Side-chain requirements of a nanobody interface with a Methanolobus DUF4258 protein

The surface covered by the binder runs from a helix bearing a histidine and two arginines, across strands with exposed tyrosines and aliphatic side chains, to loops carrying both acidic and basic residues. It belongs to a DUF4258 domain-containing protein from Methanolobus, and the sequence used may represent one domain. All structures and effects on binding described here were computed, and none was measured.

Target sequence: MGKSDLKHIQDMIIQDKFIVSDHARTRMFQRNVTTDELIKAVNNSSIIEEYPDDRPCPSVLLLGFVNNEAFHVVVADCTDHARIITVYYPAKDKWIENKIRVDDK

Starting nanobody (VHH), 116 residues: EVKLVESGGGLVQPGGSLRLSCAASGSISRFRDLGWYRQTPGKQRDLVADIIHRDNPDYGDSVKGRFTISRDNTKNTVYLQMNSLKPEDTAVYYCYGMKRQSDEYWGQGTQVTVSS

Folding the sequences together gives this model.
């Protein structure tokens, strides 16, 4: 169930058991998103997509908020730590209500 | 192993346009992030534009509205259309890809010079 997986991810992030990829860190710097804002976004988030076959660890897409703006976080659950793979603000023409991908026809 | 090779750089006058291409030696359909960084001598690489999480484009503030990123999975190629070029856009442009969670790929770079 997504909620139980989310709580485990949130617990790891609260306990400082996570790393941020270089690419995600670069985007955070360019968007003036601090580590504290990232943690807050994850703590008040929901899982909107799951990638159980992702490697090396399964991962999820979280919908959270930074300064009241929808913010997407791709995070891997590596059991003993979390890995922030990428972060971004969802494009309005690519996402319905910031959580459902627009179909390509 | 995928190799990324950039092309399309060169010398252009301010206000001009260039289109950069990044040809991959393998499939790009499973890349999580694909895009472009640039670097001037003595400075860190700046993220110019990328297509995040398959299809979500994102742009650095200094290029938004002037540059457009796109990809063609059938040709395994990523494009950067650069319009209204400024001297500040002078840099080596690097193609970048991330296939999984830590499998990063970098091209060797193509020079873009914007000068009168």
């Amino acid at each position: 169930m997504g909620k139980s997986d989310l709580k485990h991810i949130q617990d790891m992030i609260i306990q400082d058991k996570f790393i941020v990829s270089d690419h995600a860190r670069t985007r955070m710097f360019q968007r003036n998103v601090t580590t504290d804002e990232l943690i807050k976004a994850v703590n008040n988030s929901s899982i909107i997509e799951e990638y159980p076959d992702d490697r090396p660890c399964p991962s999820v897409l979280l919908l959270g908020f930074v300064n009241n703006e929808a913010f997407h976080v791709v995070v891997a659950d590596c059991t003993d730590h979390a890995r922030i793979i990428t972060v971004y603000y969802p494009a309005k023409d690519k996402w319905i209500e910031n959580k459902i991908r627009v179909d390509d026809k | 192993e995928v190799k990324l090779v950039e092309s399309g750089g060169g010398l252009v006058q301010p206000g001009g346009s260039l289109r950069l291409s990044c040809a991959a030696s393998g499939s790009i359909s499973r890349f999580r992030d694909l895009g472009w960084y640039r670097q001037t001598p003595g400075k860190q690489r700046d993220l110019v534009a990328d297509i995040i999480h398959r299809d979500n484009p994102d742009y650095g503030d200094s290029v938004k509205g002037r540059f457009t990123i796109s990809r063609d999975n059938t040709k395994n190629t990523v494009y950067l259309q650069m319009n209204s070029l400024k001297p500040e856009d002078t840099a080596v442009y690097y193609c970048y890809g991330m296939k999984r969670q830590s499998d990063e790929y970098w091209g060797q770079g193509t020079q873009v010079t914007v000068s009168s």

Residues are numbered sequentially along each chain, without an antibody numbering scheme. In the starting model, the binder's CDR1 and framework met the target helix around H23, its CDR2 stretched from target R27 over Y88 to R101, and its CDR3 reached the target loop spanning D54 to C57. All substitutions were in the binder, and each design was compared with its parent, the best design up to that point.

1. I52V scored above the starting design. In CDR2, valine packed against target R27, T86 and Y88 just as isoleucine had, while binder M98 lost its contact with target I85. The smaller side chain may have fitted more comfortably, but the contacts did not explain the gain. This design became the parent.

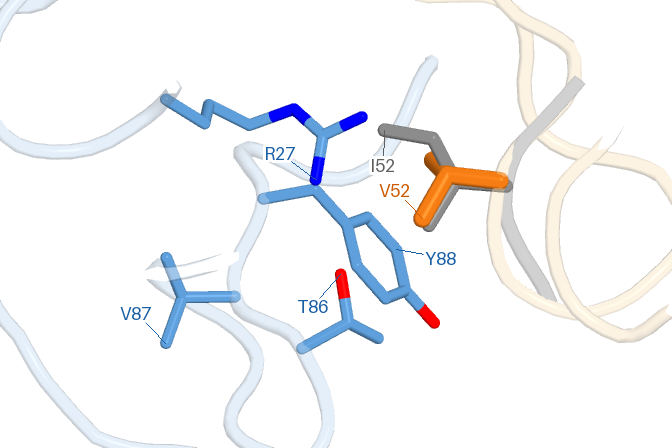
I52V beside target R27, T86 and Y88, with the old side chain in gray, the new one in orange and target residues in blue. Throughout, dashed lines are the polar contacts of just the one model drawn; some don't hold up in repeat predictions, and the text doesn't count them.

2. With H53N, also in CDR2, predicted binding was stronger. Histidine had hydrogen-bonded to target Y51 and R101 and lain against Y51, L61, V74 and Y88. Asparagine packed only on Y88, but hydrogen-bonded to both tyrosines and, through its backbone, to R101. Binder R54 gained a salt bridge to target D104, and binder M98 returned to target I85. A compact amide bridging the tyrosines apparently outweighed broader packing, and the substitution was kept.

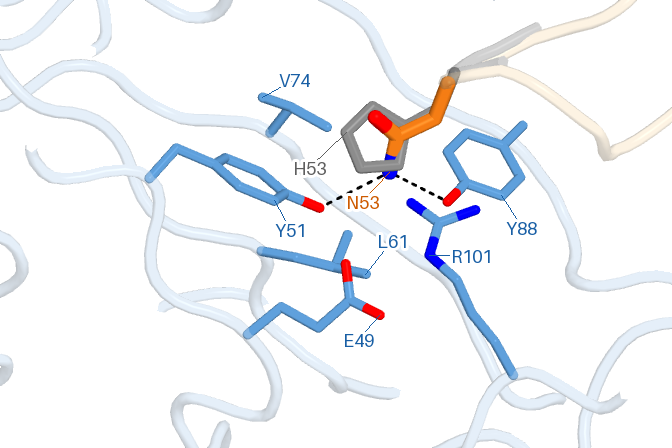
H53N with target Y51, L61, V74, Y88 and R101.

3. D58Q made the nanobody less likely to bind, by the model. This CDR2 aspartate had formed salt bridges with target R27 and R31. Glutamine lost both, although it packed against R27 and Y88 and hydrogen-bonded to the backbone of Y89. Binder N56 also lost contacts with target Y89 and P90. A neutral amide was probably a poor partner for two arginines, and the parent was retained.

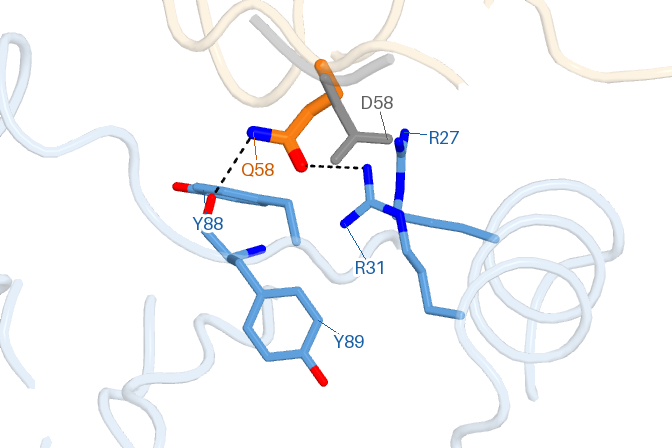
D58Q with target R27, R31, Y88 and Y89.

4. D58E scored below the parent and was discarded. Glutamate preserved both salt bridges and also reached target Y88 and the Y89 backbone, but binder Y37, L47 and D50 each lost a contact with target H23. Charge alone was therefore insufficient. Glutamate and glutamine are both one methylene longer than aspartate, which suggested that length mattered here too.

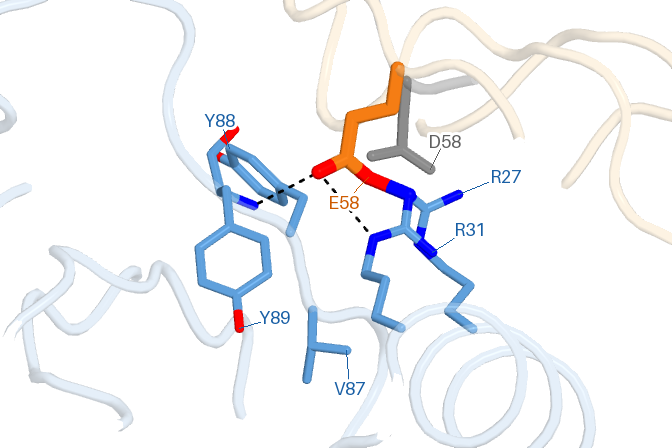
D58E with target R27, R31, Y88 and Y89.

5. For D55G+N56D, predicted binding was far weaker, and neither substitution was kept. Glycine gave up the CDR2 salt bridge to target R101. N56 had packed on target Y88 and P90 and hydrogen-bonded to W95 and the backbone of Y89 and A91, whereas aspartate merely rested against A91. Binder Y37 and L47 also lost packing on target H23. Aspartate lacks the amide's donor group and glycine loosens a loop, so either could have contributed.

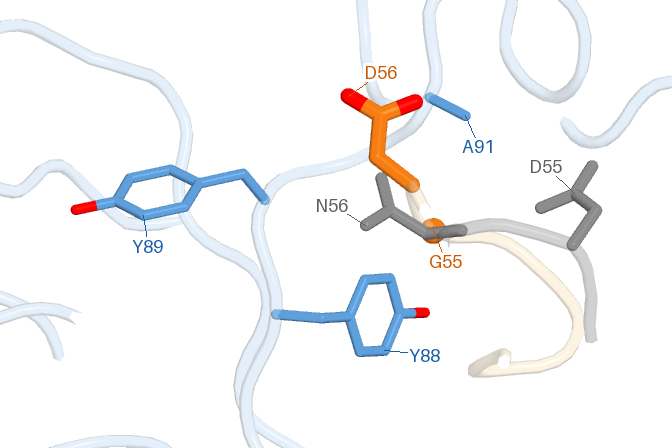
D55G+N56D near target Y88, Y89 and A91, with the old binder laid onto the new pose.

6. Q101H, in CDR3, left predicted binding essentially unchanged. Glutamine had hydrogen-bonded to target D54, R83 and the C57 backbone while packing on D54, R55, P56 and I85. Histidine kept the C57 bond and most of the packing, lost the other two bonds, and packed additionally on C57, A76 and R83. The ring seemed to trade polar contacts for surface coverage about evenly, and the parent stood.

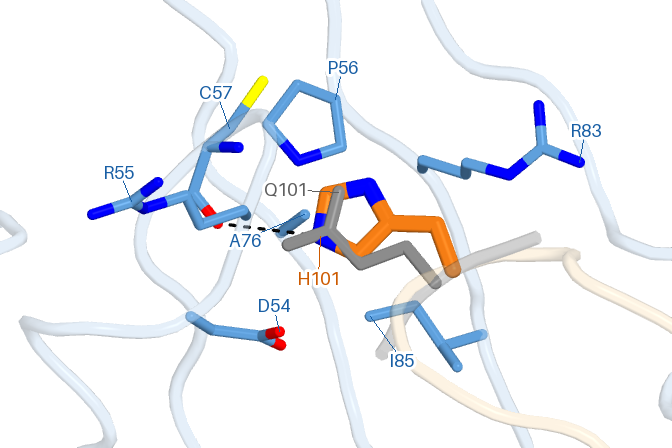
Q101H with target D54, R55, P56, C57, A76, R83 and I85.

7. The M98V design was less likely to bind, by the model, and was dropped. The CDR3 methionine had lain against target I85, whereas valine made no persistent contact, and binder L47 lost its packing on target H23. The short, branched side chain presumably could not span the gap to the hydrophobic strand surface.

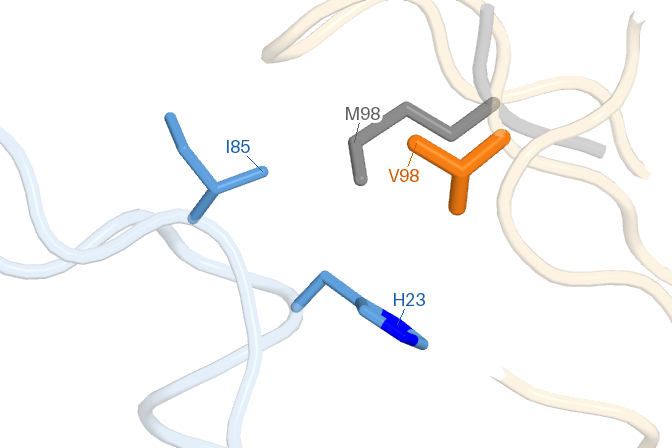
M98V with target H23 and I85.

8. N53R+Y59F scored far below the parent and was rejected. In the parent, N53 had bridged target Y51 and Y88, and the backbone of CDR2 residue Y59 had bonded to target R31. The variant could not be placed reliably on the target, so its contacts were unknown. A long cation near target R101 was a plausible liability, but the two substitutions were not separated.

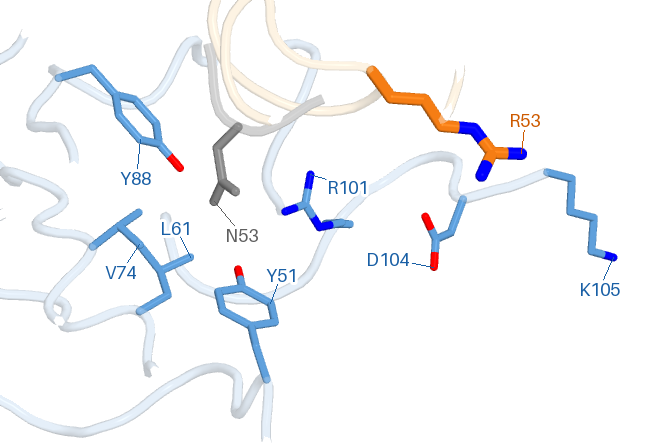
N53R near target Y51, Y88 and R101, with the variant laid onto the earlier design's pose.

9. P57Y weakened predicted binding, so proline stayed. Both residues packed against target K94, but with tyrosine, binder Y37 and L47 lost their contacts with target H23, while binder M98 gained one. Proline restricts the backbone, and it may have held CDR2 in a shape that seated the framework against the target helix.

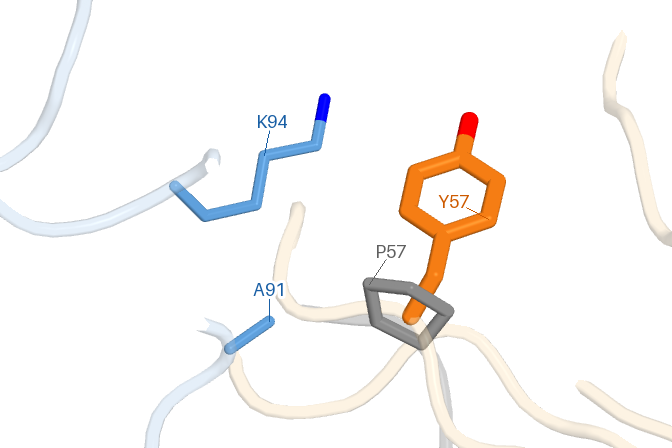
P57Y with target A91 and K94.

10. R32S+Y59L scored level with the parent, which remained in place. In CDR1, serine abandoned the arginine's salt bridge to target D54 and its packing on V74, and binder Q101 lost its hydrogen bond to target D54. Leucine kept the backbone bond to target R31, which requires no particular side chain. The salt bridge thus appeared dispensable, unless leucine had compensated for it.

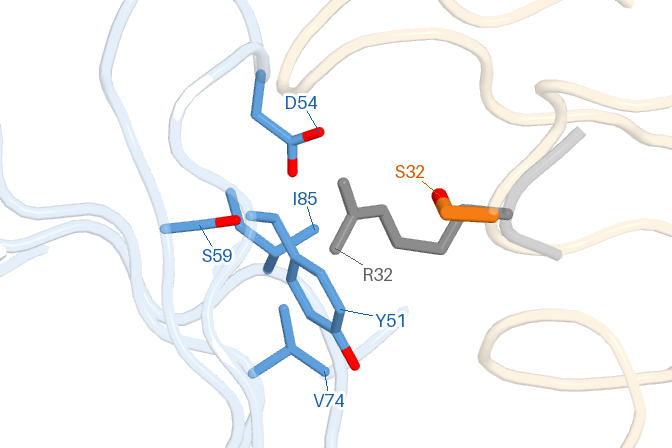
R32S with target Y51, D54, V74 and I85.

11. R54F+D55N was more likely to bind, by the model, and became the parent. In CDR2, R54 had paired with target D104 but also sat against the like charge of target R101, which phenylalanine only grazed. Asparagine replaced the aspartate's salt bridge to R101 with a hydrogen bond and packed on target W95 and R101, while binder N53 gained contact with target V74. Relief of repulsion and closer packing were both possible causes, and neither substitution could be credited alone.

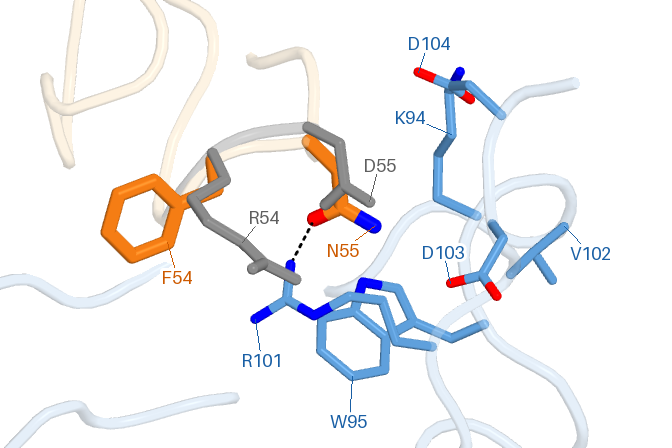
R54F+D55N with target W95, R101 and D104.

12. Y59E made no appreciable difference to predicted binding and was not adopted. Glutamate retained the backbone hydrogen bond to target R31 but formed no salt bridge with it. As with leucine, the position appeared to contribute through its main chain, making arginine the likelier culprit in design 8.

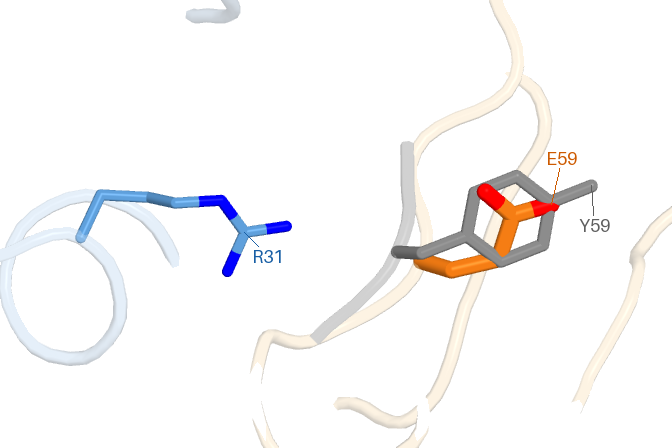
Y59E with target R31.

13. With R32P+D33S, predicted binding was far weaker, and the parent was kept. Proline lost the contacts with target D54 and V74. Its CDR1 neighbour D33 had hydrogen-bonded to target H23 and T86 and formed a salt bridge with R27, whereas serine scarcely reached H23. Binder Y37 and L47 also came away from that histidine. Since design 10 had tolerated losing R32, loss of D33 was a likely cause, although proline might itself have distorted the loop.

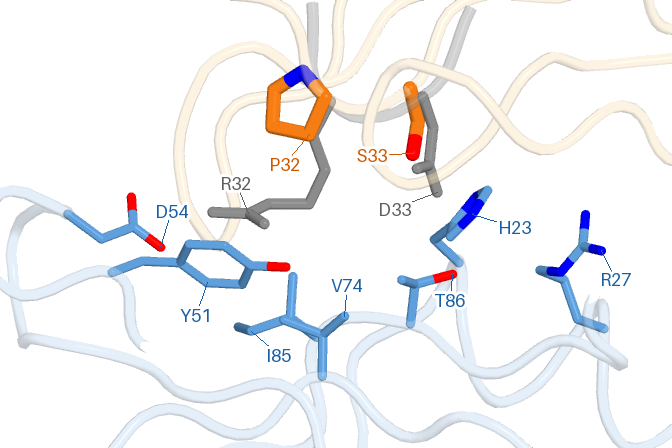
R32P+D33S with target H23, R27, D54, V74 and T86.

14. R32L scored below the parent and was set aside. Leucine left target D54 and V74 to pack on I85 and T86. Binder N53, R100 and Q101 lost packing on target V74, R55 and D54, respectively. Because serine had been tolerated without the salt bridge, the penalty more probably arose from a hydrophobic side chain settling in a new place and disturbing its neighbours.

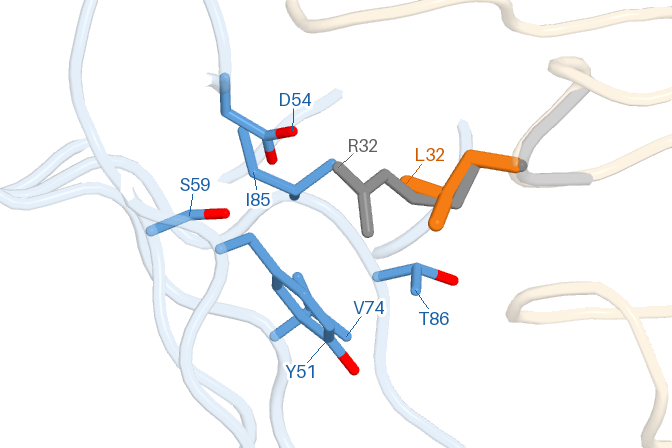
R32L with target D54, V74, I85 and T86.

15. R32I+N55V was much less likely to bind, by the model, and was not carried forward. Isoleucine kept the packing on target V74 without the D54 salt bridge, and valine kept the packing on target W95 and R101 without the hydrogen bond. Binder N53 also lost its bond to target Y51. Packing seemingly could not replace these polar interactions, though each substitution's share was unresolved.

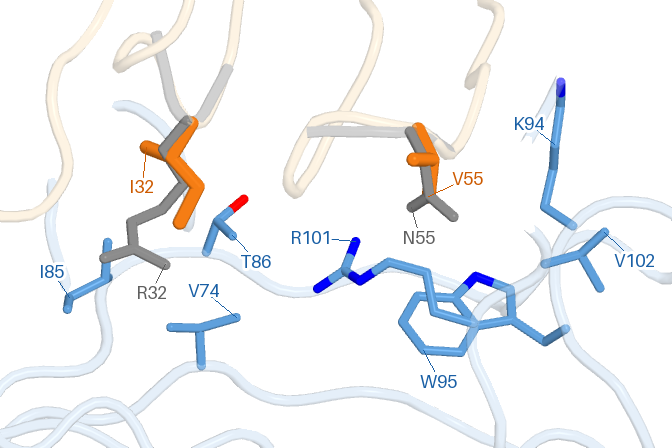
R32I+N55V with target V74, I85, W95 and R101.

16. Predicted binding was weaker with N53A, and asparagine was retained. Alanine still touched target Y88 and kept the backbone bond to R101, but lost both tyrosine hydrogen bonds and the contact with V74. Together with design 2, this suggested that the benefit of asparagine came from its amide as well as its modest size.

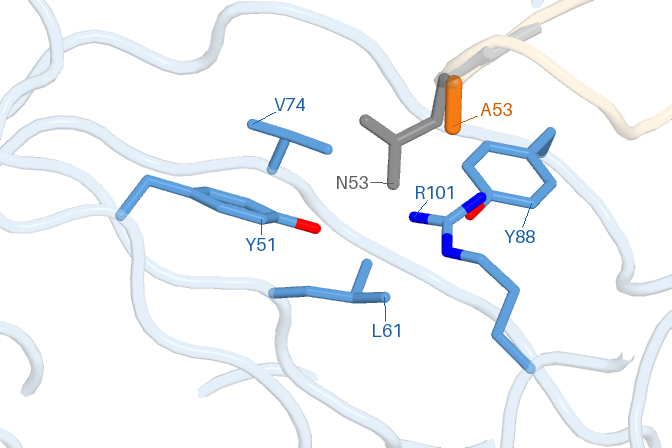
N53A with target Y51, V74, Y88 and R101.

17. N55W scored below the parent and was not kept. Tryptophan packed more widely, over target K94, W95, R101, V102 and D104, and bonded to the K94 backbone, but lost the hydrogen bond to R101. Valine had lost that bond too. A small polar partner for the arginine apparently suited this site better than extra hydrophobic surface.

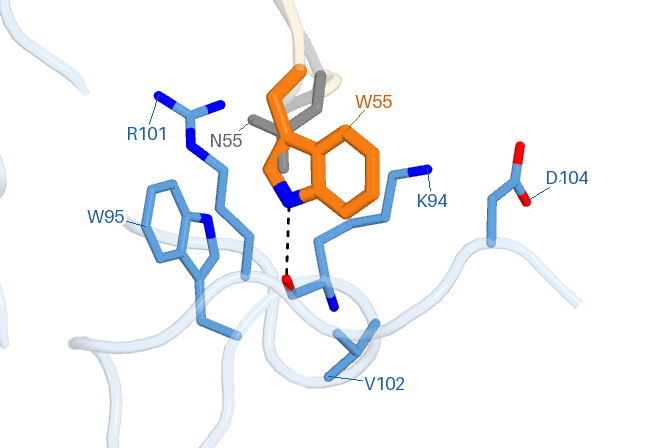
N55W with target K94, W95, R101, V102 and D104.

The best design overall was design 11, which carried I52V+H53N+R54F+D55N, all in CDR2. It scored far above the starting nanobody, and its interface was predicted with confidence.

Final sequence: EVKLVESGGGLVQPGGSLRLSCAASGSISRFRDLGWYRQTPGKQRDLVADIVNFNNPDYGDSVKGRFTISRDNTKNTVYLQMNSLKPEDTAVYYCYGMKRQSDEYWGQGTQVTVSS

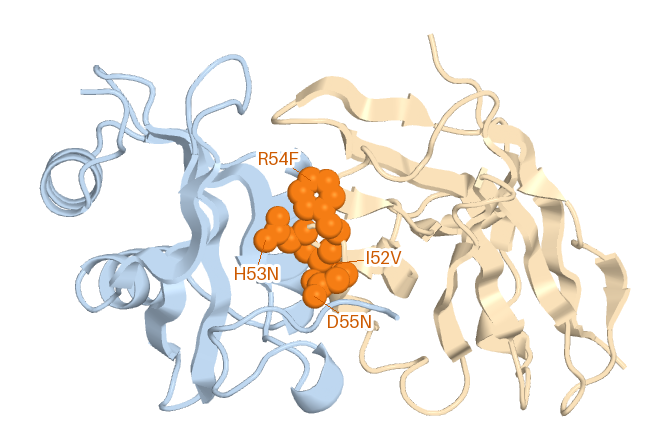
The whole final complex, with the target in pale blue, the binder in pale orange and the side chains that differ from the start as orange spheres.

Against this target, the predictions favored short acidic side chains facing the basic helix: binder D58 for target R27 and R31, and D33 for target H23, R27 and T86. Binder Y37, L47 and D50, never substituted, also held target H23, and several weaker-scoring designs lost some of those contacts. Around target Y88 and R101, the preference was for compact CDR2 residues, with valine at binder position 52 and asparagines at 53, 55 and 56, followed by proline at 57. The evidence for D33, N56 and the uncharged F54 came only from paired substitutions. In CDR3, position 98 favored a hydrophobic side chain long enough to reach target I85, while 101 accepted glutamine or histidine. Position 59 appeared permissive.

The predictions argued against lengthening or neutralizing binder D58, shortening M98, removing the amide at 53, and placing hydrophobic residues at 32 or 55. Overall, they favored a binder that met the target's arginines and tyrosines with short, well-placed polar groups, and extra bulk did not make up for their loss.